# Swapping side chains on a minibinder against pyruvate synthase

The target was pyruvate synthase from the TACK group, possibly a single domain of it.

Target sequence: MLVEVRWHGRGGQGIVTVSRLLAQAALIDGKYVQAFPEFGPERAGAPVTGFTRISDEPISIHSRIYNPEIIVLVDPTLLGKVNIVEGLVEGGTIVANTEMGPSEIKEELNVDNAKVYTVDATRIALDILGRPIYNTAMLGALLKVAPLASMDSMVKVVMDRFPGTVGEKNVAVIKGAYEEVKGY

Starting binder: DEKKVELKSFDEKLFLKTIDEIRKKGYRHLIIPVQTDGSDEELAEIVKKYYKIVRKLLKKRYGKVKELRVSAIYDFNTEELYVANDIVFKKKQ

Computed backbone of the complex, before any changes:
Amino acid sequence: MLVEVRWHGRGGQGIVTVSRLLAQAALIDGKYVQAFPEFGPERAGAPVTGFTRISDEPISIHSRIYNPEIIVLVDPTLLGKVNIVEGLVEGGTIVANTEMGPSEIKEELNVDNAKVYTVDATRIALDILGRPIYNTAMLGALLKVAPLASMDSMVKVVMDRFPGTVGEKNVAVIKGAYEEVKGY
Amino acid sequence: DEKKVELKSFDEKLFLKTIDEIRKKGYRHLIIPVQTDGSDEELAEIVKKYYKIVRKLLKKRYGKVKELRVSAIYDFNTEELYVANDIVFKKKQ
């Protein structure tokens, strides 16, 4: 099985970091993994994409991701400003950080044949941490929706990346988003 | 079904020659192996660096291309990095 994930956010929001954290967690679980940023005609403060590729078999692919199975919207302000569903496979999955419900997002994106999940990761981060650290929370939502990596492996990777209190806070928001994500 | 050319190393003359081959064959992808320490910081700098270099070389050789995207694809199992250049050329009249 091969799963390709595209992450949408903005510069400075840790999009490269979360795409790699997912890969590293899946690697611990014995998967074959790639992660990569992509740069195009964007400017400072502009949209940024990240990618994660996960397989049960060795990966010989060296090209970009054209048709992701999963799209993660980390920064809700991109809704309506970037075509975040470009190339999404038929029956693919969207996991969005938003106050809106899954039906509202499905209508907003004009997607009929997609699985849509939402979580208010920004609110979860504010409630648990007092700060809007929502990029890693989206890992929790994603893991609930798609078993790409175990929560145990994700916790280990996060604690290794963010030692001490910062790591514990990131684990807390990840688990919070895991519990709260809802779908259609 | 990938239509690509993969370089063994980055060299400006080889790159320009390979771009001509890619356009002639109707290909889009040019893959460059790159050495890296695998850190988030270096991958971000590599993709930015290669975007600037590749854009400049394409502009010099062909003028403005229709689209250029550059990805720094890191494989965690092999610890290899590939800079994937996806180039869309403008059509001739």

All structures and outcomes here were computed predictions, untested by experiment.

## Design 1: S71R, Y74L, D86L

With S71R, Y74L and D86L applied, predicted binding fell far below that of the starting binder, the initial running best. Binder Ser71 had hydrogen-bonded to target Glu38, Tyr74 to target Ala35 through their backbones, and Asp86 to target Tyr66. The variant could not be placed reliably, leaving its contacts unknown.

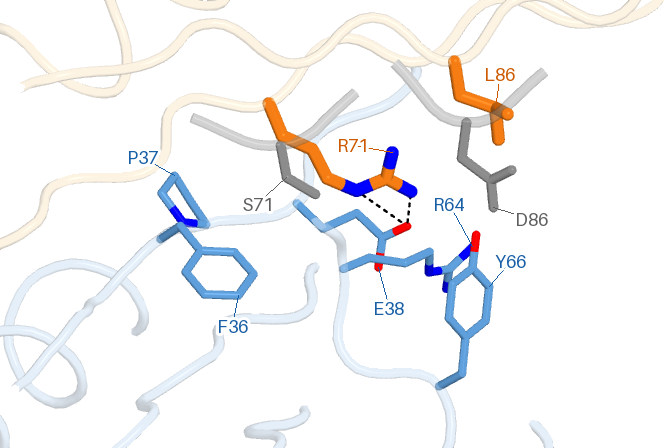
S71R and D86L near target Glu38 and Tyr66, with old side chains gray, new ones orange and target residues blue. The close-ups each come from a single predicted structure, whose polar contacts are dashed; some don't hold up in repeat predictions, and the text doesn't count them.

## Design 2: Y51F, R69N, A72I

Binding was modelled for Y51F, R69N and A72I, and the result was a loss relative to the running best. Neutral binder Asn69 lacked arginine's salt bridge to target Glu38. Binder Phe51 slipped off target Phe39, and Ile72 lost alanine's backbone hydrogen bond with target Pro37, suggesting disturbed strand pairing.

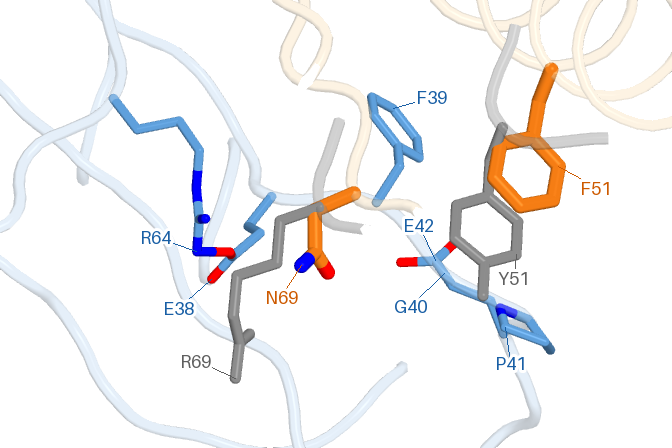
R69N and Y51F near target Glu38, Phe39 and Arg64.

## Design 3: K48E, Y51T, Y82W

For K48E, Y51T and Y82W, expected binding was stronger than the running best's. On the binder's fourth strand, Trp82 kept tyrosine's packing against target His62 and added a hydrogen bond, as an indole's broad ring and NH allow. Binder Glu48 and Thr51 made no lasting target contact. Tryptophan was thus a plausible but unisolated cause, and all three swaps were carried forward.

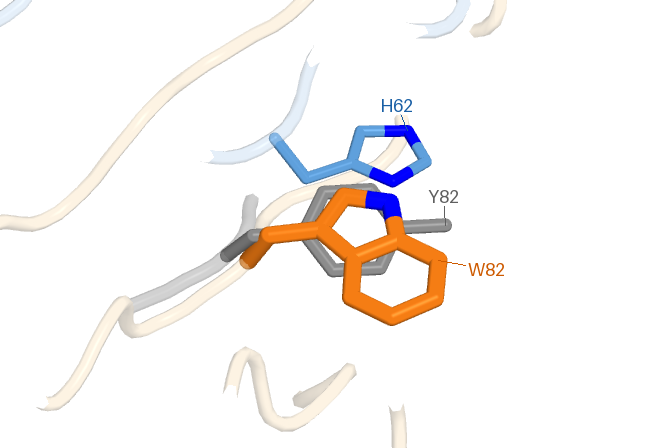
Y82W beside target His62.

## Design 4: E41D, R69Y, A84N

With E41D, R69Y and A84N applied, predicted binding was roughly maintained. Binder Tyr69 traded the salt bridge to target Glu38 for wider packing, while binder Asp41 formed a salt bridge with target Arg161. These effects may have cancelled out, and the running best stayed unchanged.

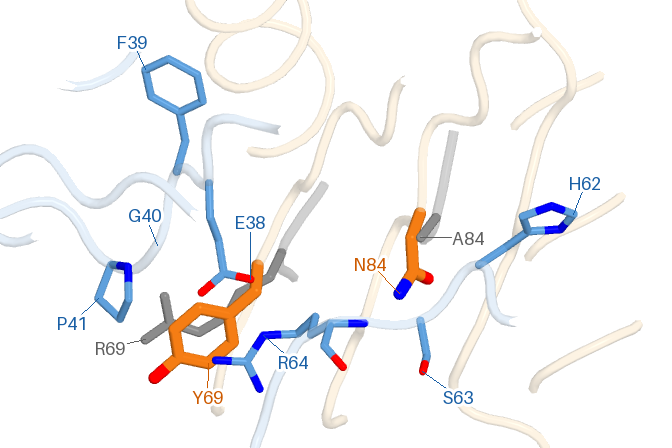
R69Y and A84N near target Glu38, Pro41 and Arg64.

## Design 5: D40W, I73W, N77L

Modelling D40W, I73W and N77L gave a large loss in binding against the running best. Binder Asp40 had paired with target Arg20, Ile73 had nestled against target Phe36 and His62, and Asn77 had hydrogen-bonded to the target backbone. No dependable complex emerged, so lost polar bonds and crowding remained guesses.

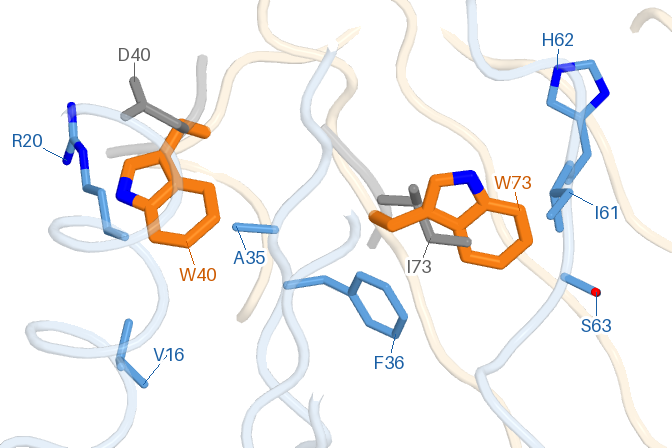
I73W and D40W near target Arg20, Phe36 and His62.

## Design 6: K4Y, Y74Q, D75Y

For K4Y, Y74Q and D75Y, expected binding was much weaker than the running best's. Binder Lys4 had only grazed the target, whereas Tyr74 and Asp75, on the third strand, had hydrogen-bonded to target Ala35 and Gln34. That strand may have been disrupted, but the variant's placement was too uncertain to tell.

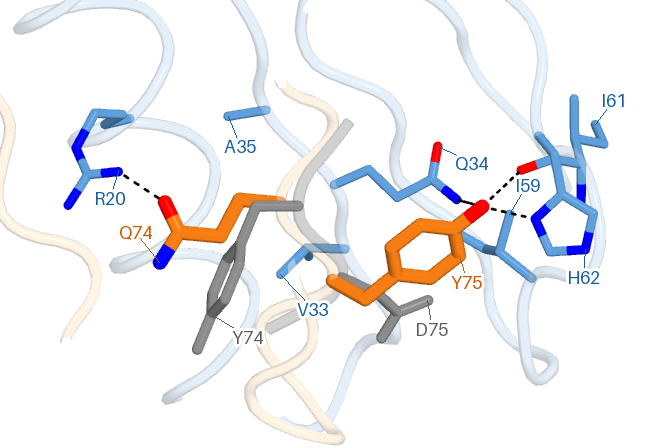
D75Y and Y74Q near target Gln34 and Ala35.

## Design 7: P33T, F76A, D86E

With P33T, F76A and D86E applied, predicted binding was sharply reduced. Phe76, in a binder loop, had covered a largely nonpolar target patch including Ala23, Leu27 and Val33, which alanine's methyl group scarcely reached. Binder Thr33 and Glu86 also lost packing, against target His62 and Arg64 respectively, so the blame may have been shared.

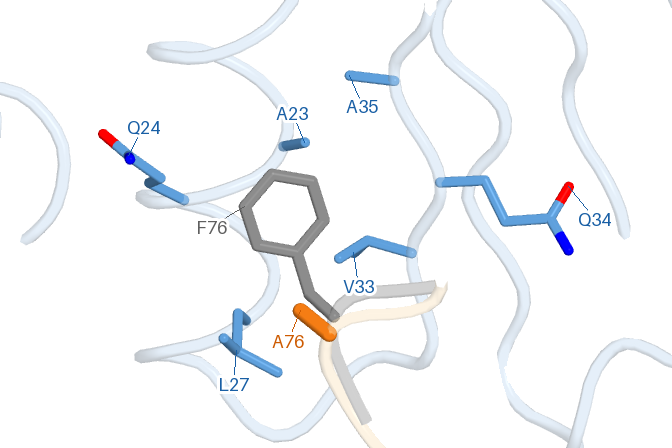
F76A beside target Ala23, Leu27 and Val33.

## Design 8: R69E, F76I

Binding was computed for R69E and F76I, and it fell below the running best's. Binder Glu69 switched salt-bridge partners from target Glu38 to Arg64. Binder Ile76 kept its backbone bond and packing with target Val33 but missed the rest of the patch, probably lacking a ring's reach.

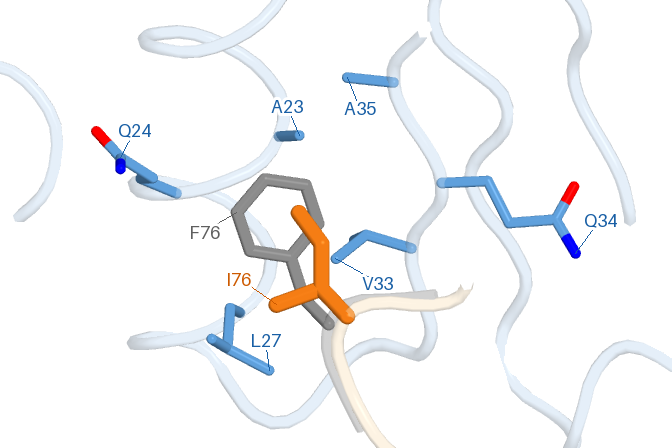
F76I beside target Leu27 and Val33.

## Design 9: A44L, F76Y

For A44L and F76Y, expected binding was far stronger than the running best's. On the binder's second helix, Ala44 had touched target Phe39, whereas the larger Leu44 lay against target Val16 and Pro37, plausibly burying more nonpolar surface. Binder Tyr76 kept a ring on target Ala23, Gln24, Leu27 and Val33, and binder Val70 gained a backbone bond with target Phe39. Both swaps were carried forward, their separate contributions unknown.

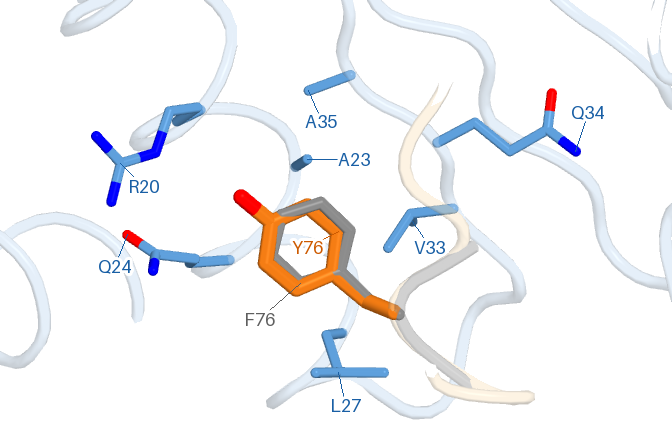
F76Y beside target Ala23, Gln24, Leu27 and Val33.

## Design 10: S9G, R69Y, A84N

With S9G, R69Y and A84N applied, predicted binding dropped steeply. Binder Tyr69 reached target Gly40 and Pro41 but gave up the salt bridge to target Glu38. Binder Gly9 and Asn84 made little or no contact, and binder Glu6 and Pro33 let go of target His62.

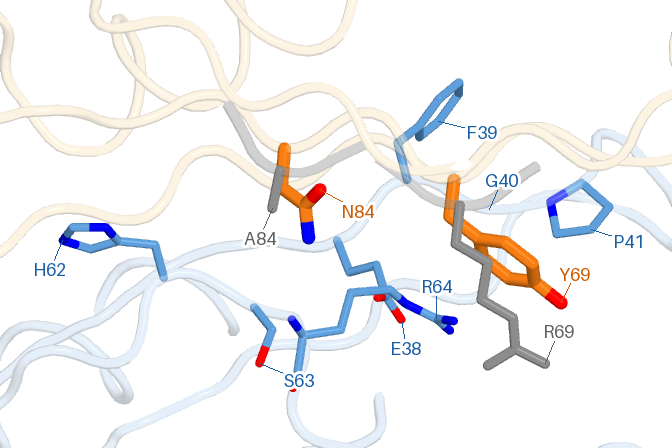
R69Y and A84N near target Glu38, Gly40 and His62.

## Design 11: T51Y, A84N

Modelling T51Y and A84N showed a large binding loss relative to the running best. The binder's restored Tyr51 touched target Gly40 as well as Phe39, while binder Asn84 remained peripheral. Elsewhere, packing on target His62 shifted from binder Glu6 and Pro33 to Ile31. These exchanges did not clearly explain the drop.

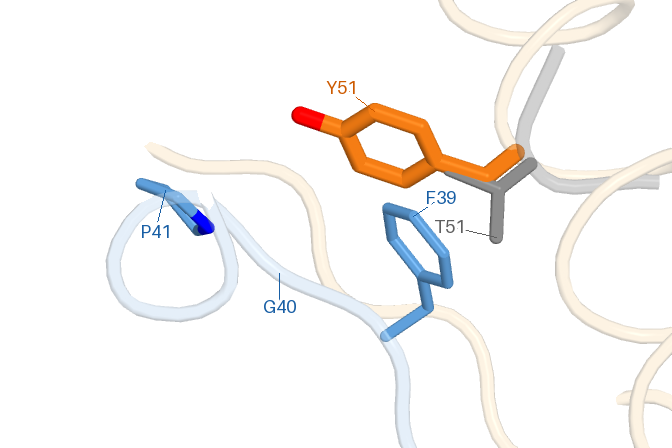
T51Y beside target Phe39 and Gly40.

## Design 12: K13E, T51Y, R69Y

For K13E, T51Y and R69Y, expected binding was far weaker than the running best's. Binder position 13 stayed off the interface. Both tyrosines added packing around target Gly40, which apparently could not repay the lost salt bridge to target Glu38 and altered contacts at target His62.

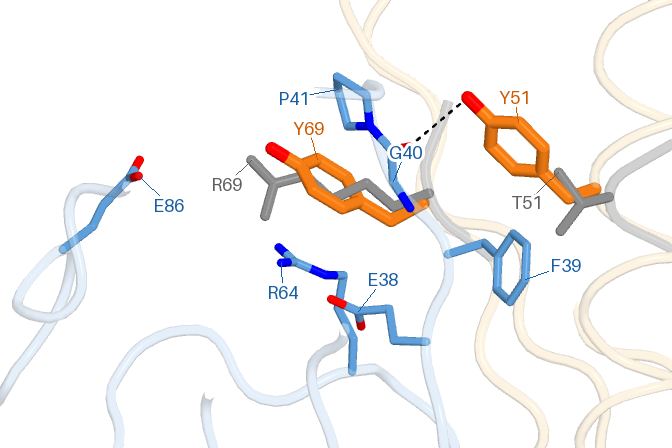
R69Y and T51Y near target Glu38, Phe39 and Gly40.

## Design 13: R69Y, A84N

With only R69Y and A84N applied, predicted binding was greatly reduced. Binder Asn84 gained a hydrogen bond to the backbone of target His62, but binder Tyr69 could not pair charges with target Glu38. Design 10's loss therefore did not require S9G. The pair had been tolerated in design 4, perhaps owing to E41D or the earlier background.

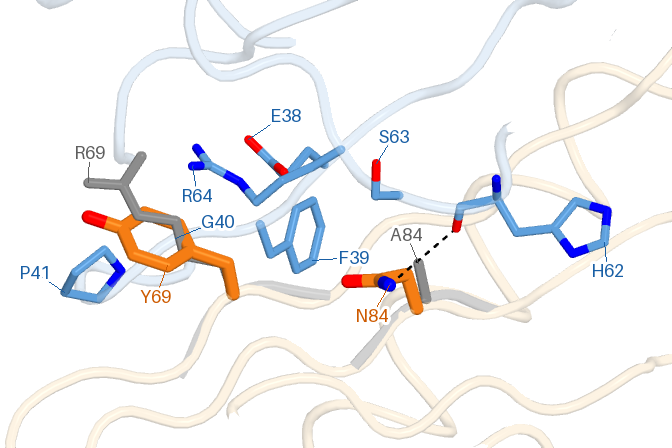
R69Y and A84N near target Glu38, His62 and Arg64.

## Design 14: D40Q, L43I, I73L

Binding was computed for D40Q, L43I and I73L, and the result lay far below the running best. Binder Gln40 hydrogen-bonded to target Thr17 but lacked aspartate's charge for target Arg20. Binder Ile43 still touched target Pro37, while Leu73 lost target Ser63. Binder Val47 and Ala72 also stopped packing against target Pro37, suggesting that shape mattered alongside charge.

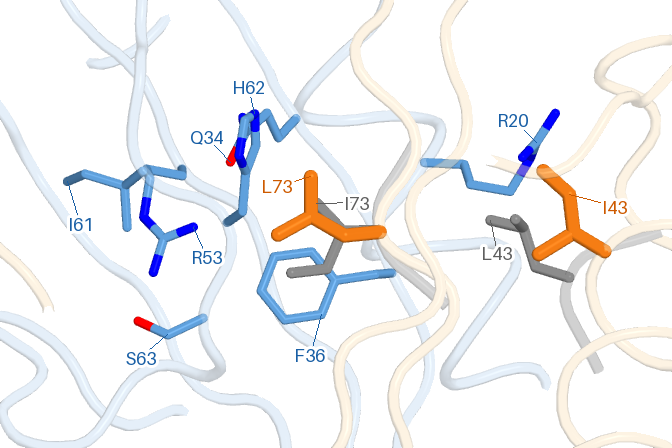
I73L and L43I near target Arg20, Phe36 and Ser63.

## Design 15: K25E, R55K, D75N

For K25E, R55K and D75N, expected binding was much weaker than the running best's. Binder Lys55 lost arginine's contact with target Phe39, perhaps for want of the flat guanidinium group. Binder Asn75 hydrogen-bonded to the backbone of target Ile59 instead of to target Gln34. Binder position 25 had no stable target contact either way.

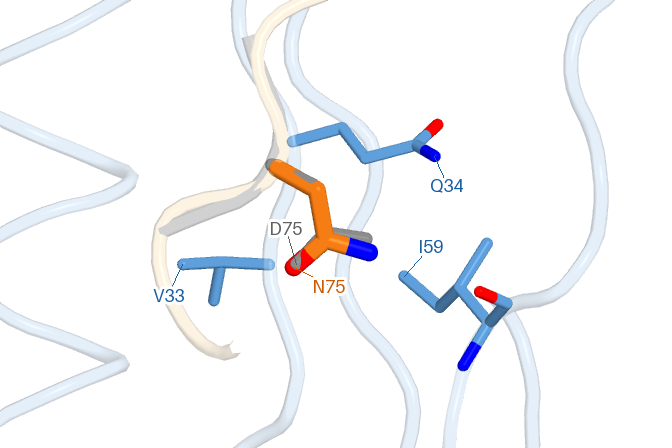
D75N near target Gln34 and Ile59.

## Design 16: L43Q, I73Q, W82H

With L43Q, I73Q and W82H applied, predicted binding fell heavily. Binder Leu43, Ile73 and Trp82 had rested against target Pro37, Phe36 and His62 respectively. More polar side chains probably suited these surfaces poorly, though no trustworthy placement was available to confirm it.

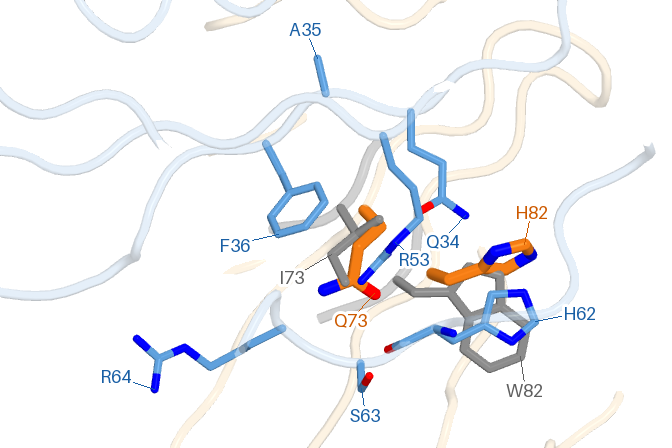
I73Q and W82H near target Phe36 and His62.

## What this target wants from a binder

Design 9 was the overall best, carrying A44L, K48E, Y51T, F76Y and Y82W. Its confidently modelled interface was predicted to bind far better than the starting one.

Final binder: DEKKVELKSFDEKLFLKTIDEIRKKGYRHLIIPVQTDGSDEELLEIVEKYTKIVRKLLKKRYGKVKELRVSAIYDYNTEELWVANDIVFKKKQ

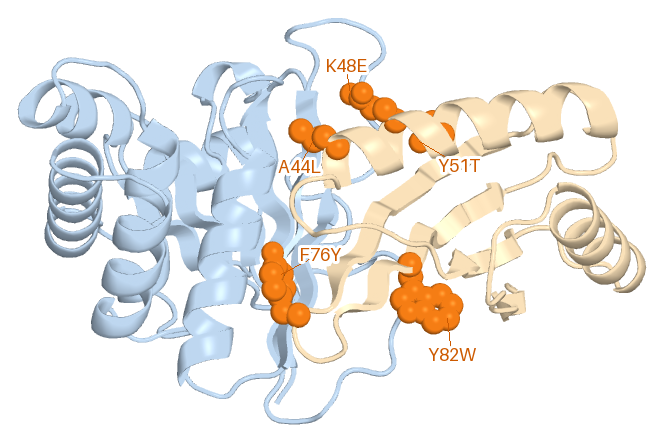
The final complex, with the target pale blue, the binder pale orange and changed side chains as orange spheres.

The predictions favored a binder strand and loop whose backbone at positions 70, 72, 74 and 76 paired with target Phe39, Pro37, Ala35 and Val33. Around it, they preferred an aromatic ring at binder position 76, Ile73 against target Phe36, Trp82 against target His62, and nonpolar Leu43, Leu44 and Val47 over target Pro37.

The favored polar contacts joined binder Asp40 to target Arg20, binder Arg69 and Ser71 to target Glu38, binder Asp75 to target Gln34, and binder Asp86 to target Tyr66.

The predictions generally disfavored removing those charges, shrinking the binder's ring at 76, making its nonpolar contacts polar, or restoring its Tyr51. Because swaps always came in groups, each single-position preference remained an inference.